Interviewer: The target is a bacterial hypoxanthine phosphoribosyltransferase, a purine salvage enzyme: MEILFTQEAIQARVAELGREINQAYRSQDLTVVGILNGCFMFMGDLCKQFDASIQVDFARLSSYGNSDCPDEVKLLNDLRLDIRDRHVLIVDDILDTGQSLSKYREHLLTMGPRSVKLCTMIDKTARRQSAIEPDFYGFRIDDGFIVGYGLDFAERYRTLPAIYVLDPSETRAA

The starting binder is a nanobody, numbered sequentially rather than by antibody convention: DVQLVESGGGLVQPGGSLRLSCAASESTFSRYHYAWYRQGPGEQRELVAVIFSYGATQYADSVKGRFTISRDNAKNMVYLLMSNLRPEDTAVYYCNRVLGRPWGQGTQVTVSS

Co-folded model of the target and the binder:
């Protein structure tokens, strides 16, 4: 596998995003909702940039559930914190097709928040299937099979400190 | 269809300099990150340098301190200034959006005494 974005480039961009987000939410009640497991490295680094008064919660989503609707997103957990009248920032590792995150954002909007915005470390545009765009993003790419910094392949590579391109032949060597 | 035209390659002595240029034919140039890649004989194409849409840069360790990537959004141009060239820099150089397709023809850089 070959390096795509170095640890240095990632950390510099996360610091810049933190400043941008702080400016957007200055003096407002903010709840950050991380989409597990992919968000965990990005969200950890990103939240260090924020005011100590923010609230943090997590969600876990599934493409398949007990429903007969094969394309529906299933919520595997409820939020622990009340988001009524708060600004909400969803944080995830990647925006790919956008179907899961679009449906999750609509779900959160039914819970009475003041706003819901989206931040992803990767904006991967070639496979987008909805109108959703990230309000904040780290890096924009067209396509590709990437791992590291929370992005995994079969639960491997997730903890690498940089982002790499994984060749399809390398996925067979497991 | 995005078309990428690389130019500026040539034969140069070790320690010399070259400036590569890349013309991109697309209206959304300013929204994308661009990169230079290179491919030596019998080798895989490797990432050399990235210029992000917001102006920051990233370099492979093998070229850090010797190469400088830049962009001109008004002209849809990407540049690679190569200094202190070494024989191991000999390759066909390509430019593209980060993980973009298709590839252009590239421009040959040959460093030999």
């Amino acid at each position: 596998m070959e390096i795509l974005f170095t640890q240095e480039a990632i950390q510099a961009r996360v610091a810049e995003l933190g400043r941008e987000i702080n400016q957007a939410y200055r003096s407002q009640d903010l709840t950050v909702v991380g989409i597990l497991n992919g968000c965990f490295m990005f969200m950890g680094d990103l939240c260090k940039q924020f005011d100590a008064s923010i609230q943090v919660d997590f969600a876990r989503l599934s493409s398949y559930g007990n429903s007969d609707c094969p394309d529906e997103v299933k919520l595997l957990n409820d939020l622990r914190l009340d988001i009524r009248d708060r600004h909400v920032l969803i944080v995830d590792d990647i925006l790919d097709t956008g179907q899961s995150l679009s449906k999750y954002r609509e779900h959160l909007l039914t819970m009475g928040p003041r706003s819901v915005k989206l931040c992803t470390m990767i904006d991967k545009t070639a496979r987008r299937q909805s109108a959703i765009e990230p309000d904040f993003y780290g890096f924009r790419i067209d396509d590709g099979f990437i791992v590291g910094y929370g992005l995994d392949f079969a639960e491997r590579y997730r903890t690498l400190p940089a982002i790499y391109v994984l060749d399809p032949s390398e996925t067979r060597a497991a | 269809d995005v078309q990428l035209v690389e130019s500026g390659g040539g034969l140069v002595q070790p320690g010399g300099s070259l400036r590569l240029s890349c013309a991109a034919s697309e209206s959304t140039f300013s929204r994308y990150h661009y990169a230079w890649y290179r491919q030596g004989p019998g080798e895989q194409r490797e990432l050399v340098a990235v210029i992000f849409s917001y102006g920051a840069t990233q370099y492979a360790d093998s070229v850090k301190g010797r190469f400088t990537i830049s962009r001109d959004n008004a002209k849809n141009m990407v540049y690679l200034l190569m200094s202190n060239l070494r024989p191991e820099d000999t390759a066909v150089y390509y430019c593209n959006r980060v993980l973009g397709r298709p590839w252009g023809q590239g421009t040959q850089v040959t460093v030999s005494s």

Where does it sit?

Designer: Across target strands carrying L4, F5 and F139 to I141, beside a helix bearing R13 and an acidic loop with D142 and D143. Every structure and effect here comes from computer prediction, not measurement.

Interviewer: Call the best design so far the template. In CDR1, binder R31 lies near the like-charged target R140. Should I expect R31->F to leave binding intact, or change it?

Designer: Change it, much for the worse, in the prediction. No reliable pose emerges, and the starting contacts don't explain why removing an apparent repulsion hurts.

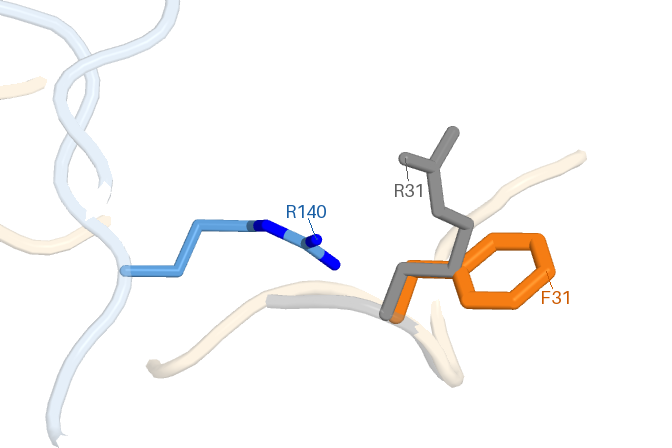
R31->F overlaid on the template's pose near target R140, with the old side chain gray, the new one orange and target residues blue. The close-ups each come from a single predicted structure, whose polar contacts are dashed; the discussion ignores those that don't recur across predictions.

Interviewer: In CDR3, G100 just grazes target D142. Can G100->R out-bind the template?

Designer: No, it is predicted to fall far short, with its placement uncertain. Despite the nearby acid, this position may need glycine's small size or flexibility.

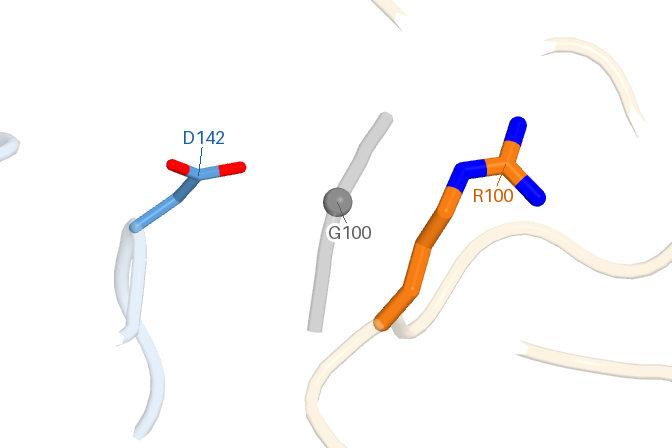
G100->R beside target D142.

Interviewer: In CDR2, S53 brushes target Y137. Which way does S53->V shift affinity?

Designer: Upward; predicted affinity rises, and this becomes the template. Valine still only brushes Y137, but binder R31 gains a salt bridge to target E133, while binder R97 and V98 settle against target D142 and I141, respectively. The benefit may be indirect, through how the loops sit.

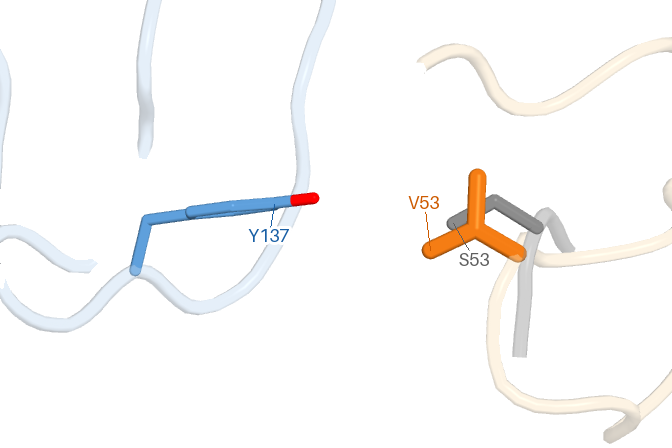
S53->V beside target Y137.

Interviewer: Binder Y54, next door, rests against target R13. Is Y54->I an upgrade or a downgrade?

Designer: A large predicted downgrade, with no dependable pose. A flat ring probably suits arginine's planar end better than a branched chain does.

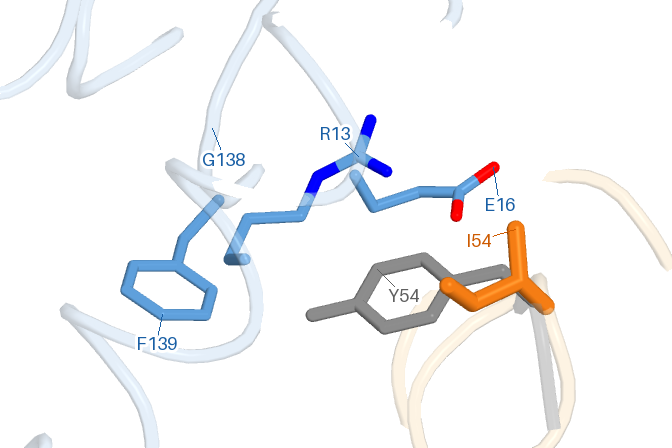
Y54->I overlaid on the template's pose near target R13 and F139.

Interviewer: In CDR1, H33 lies against target F139 and R140, hydrogen-bonding to the latter's backbone. Is H33->W going to bind worse?

Designer: Yes, far worse, as modelled. Its position is unresolved, but tryptophan may be too bulky to preserve that hydrogen bond.

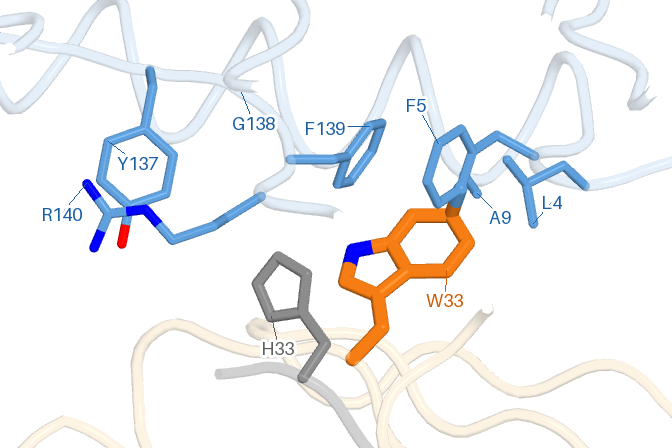
H33->W among target F5, F139 and R140.

Interviewer: Binder Y32 hydrogen-bonds to target T125 and leans on target R140. How would binding shift with Y32->Q?

Designer: It is expected to weaken sharply, leaving no trustworthy pose. Glutamine can form hydrogen bonds too, so the missing ring is the likelier cause.

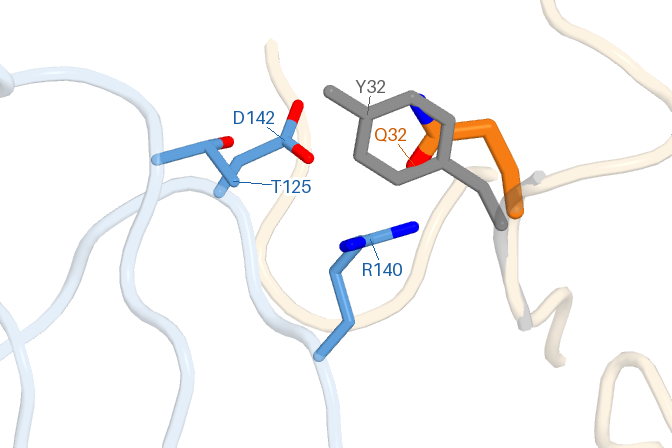
Y32->Q overlaid on the template's pose near target T125 and R140.

Interviewer: In CDR3, L99 nestles among target L4, I141, D143 and V165. Should I expect L99->P to preserve binding, or change it?

Designer: Change it, with a large predicted loss and no settled placement. Proline probably cannot fill this mostly hydrophobic patch, and may distort the loop.

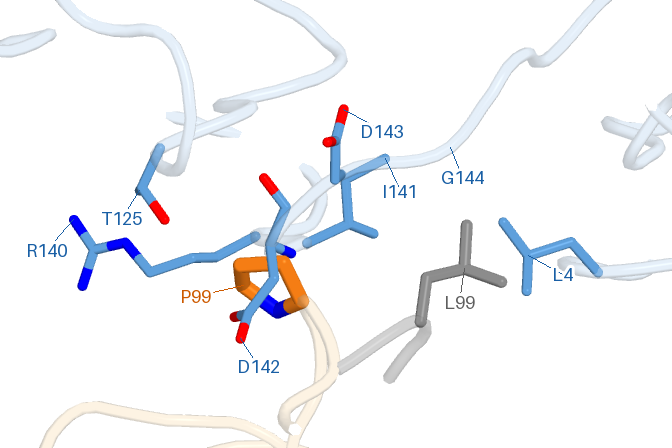
L99->P overlaid on the template's pose near target L4, I141 and D143.

Interviewer: Binder V98 touches target L4, F5 and I141, and its backbone hydrogen-bonds to that of target D142. Can V98->F out-bind the template?

Designer: No, its computed binding falls far short, and the pose is uncertain. A bigger side chain could push the paired backbones apart.

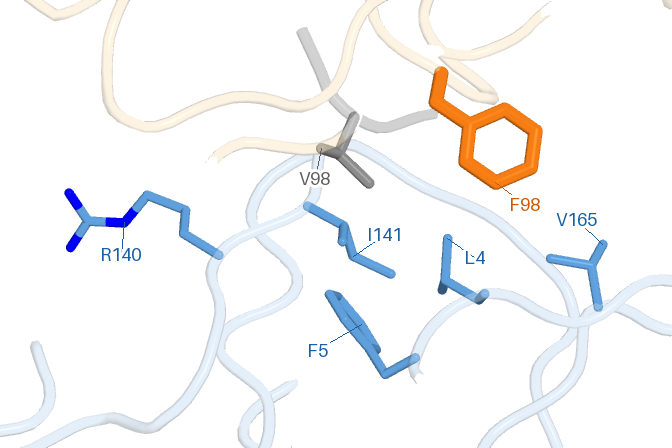
V98->F among target L4, F5 and I141.

Interviewer: Back to binder L99, on the patch around target L4 and V165. Predict the direction in which L99->G shifts affinity.

Designer: Downward; predicted affinity drops steeply, without a reliable pose. Removing the side chain presumably gives up hydrophobic packing and loosens the loop.

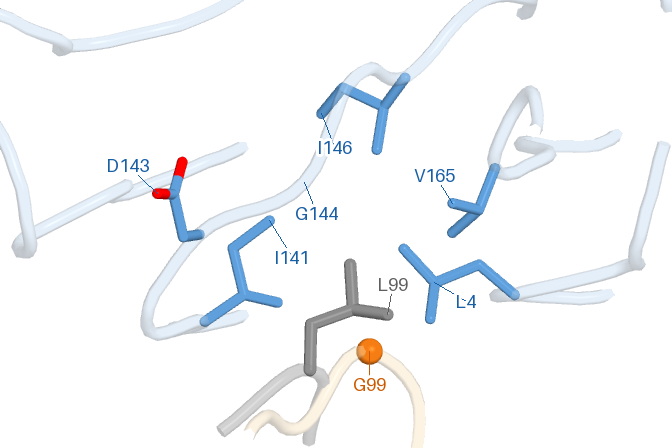
L99->G among target L4, I141 and V165.

Interviewer: In CDR3, R97 lies against target D142 and forms a salt bridge with it. Is R97->N an upgrade or a downgrade?

Designer: A severe downgrade in the prediction, with the complex poorly defined. Short, neutral asparagine cannot make that bridge, which probably explains the loss.

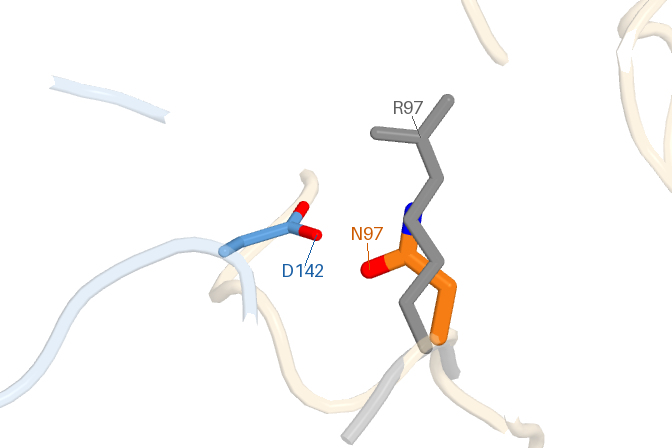
R97->N overlaid on the template's pose near target D142.

Interviewer: In CDR2, F52 meets the rings of target F5 and F139. Is F52->Y going to bind worse?

Designer: Yes, it is predicted to be much worse, and no clear pose results. The mutation adds only a hydroxyl, but this nonpolar spot may offer it neither room nor a partner.

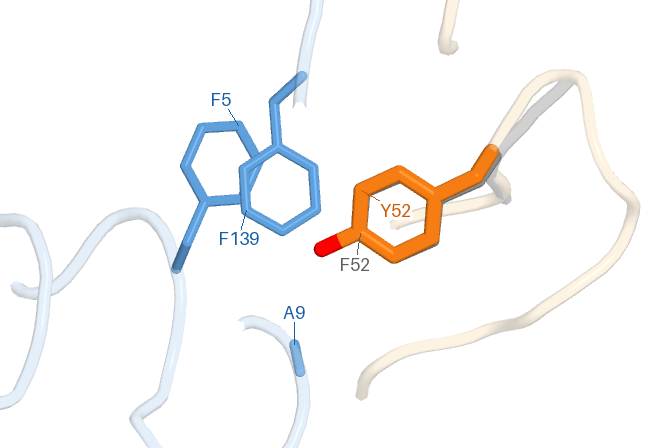
F52->Y overlaid on the template's pose near target F5, A9 and F139.

Interviewer: Also in CDR2, Q58 hydrogen-bonds to the target backbone at L4 and T6, and touches F5 and T6. How would binding shift with Q58->E?

Designer: Modelled binding weakens greatly, and the placement becomes unreliable. Glutamate keeps the shape but adds charge and loses the amide's hydrogen-bond donor, which the target backbone may need.

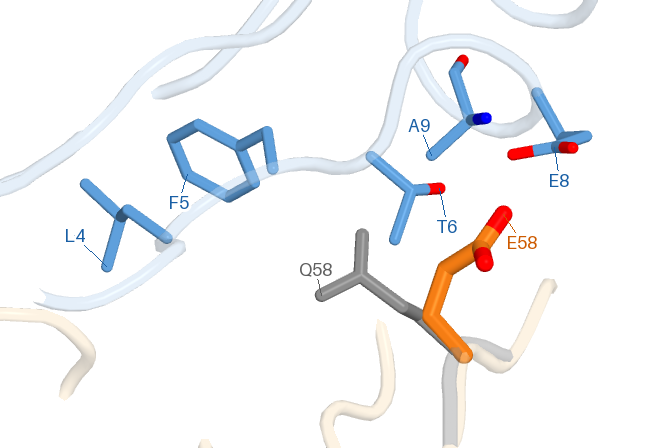
Q58->E overlaid on the template's pose near target L4, F5 and T6.

Interviewer: Binder Y54 still rests on target R13. Should I expect Y54->W to leave binding intact, or change it?

Designer: Change it, for the better, in the prediction, so it joins S53->V in the template. Tryptophan keeps the R13 contact and also reaches target F139, probably because its larger ring system spans both.

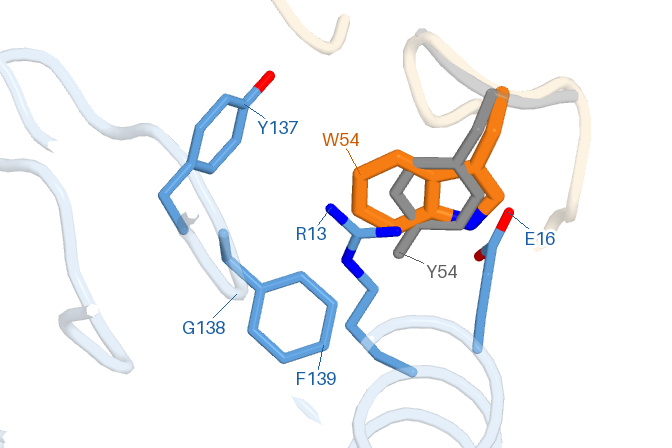
Y54->W among target R13, E16 and F139.

Interviewer: Binder L99 retains its contacts with target L4, I141, D143 and V165. Can L99->Y out-bind this template?

Designer: No, it is predicted to fall far short. Tyrosine touches target D143, G144 and V165 but loses L4 and I141. Together with the proline and glycine trials, that suggests a patch fitted to leucine's size and shape.

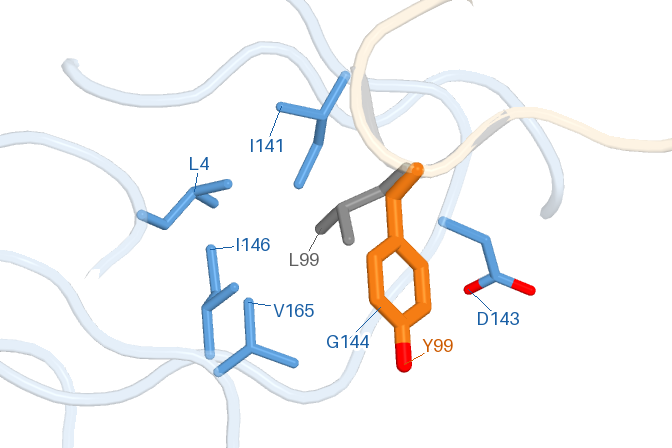
L99->Y among target L4, I141, D143, G144 and V165.

Interviewer: In this template, binder Y32 leans on target R140, without the hydrogen bond to target T125. Is Y32->F an upgrade or a downgrade?

Designer: Neither; it is a predicted sideways move, so the template keeps tyrosine. Phenylalanine also lies against R140. Given the glutamine trial, the ring seems to matter more than the hydroxyl.

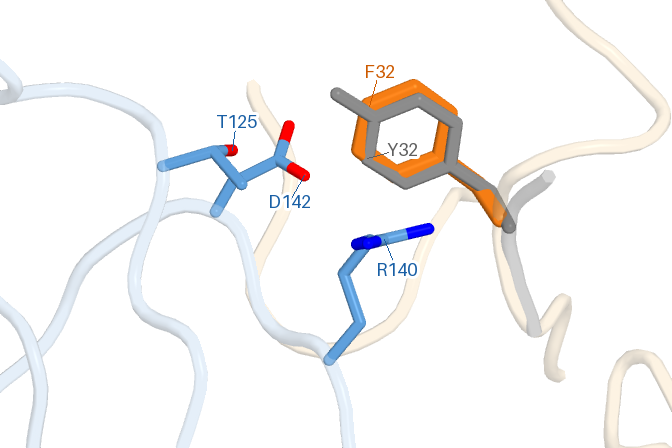
Y32->F near target T125, R140 and D142.

Interviewer: Which design comes out best overall?

Designer: The one carrying S53->V + Y54->W, with a confidently modelled interface and far better predicted binding than the start: DVQLVESGGGLVQPGGSLRLSCAASESTFSRYHYAWYRQGPGEQRELVAVIFVWGATQYADSVKGRFTISRDNAKNMVYLLMSNLRPEDTAVYYCNRVLGRPWGQGTQVTVSS

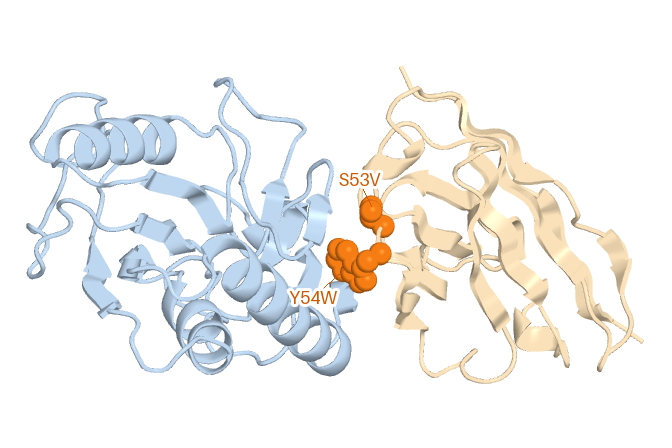
The final complex, with the target pale blue, the binder pale orange and the side chains from S53->V + Y54->W as orange spheres.

Interviewer: So what does this target want from a binder?

Designer: The predictions favor aromatic rings against its arginines: tyrosine or phenylalanine at binder position 32, and tryptophan at 54. Valine is preferred to serine at 53, apparently for indirect reasons. Binder F52, V98 and L99 cover the hydrophobic strands, H33 and Q58 hydrogen-bond to the target backbone, and R31 and R97 pair with target E133 and D142, respectively.

They argue against extra bulk at binder positions 33, 98, 99 and 100, proline or glycine at 99, a hydroxyl at 52 and an acid at 58. They also favor keeping both salt-bridging arginines and the rings at 32 and 54.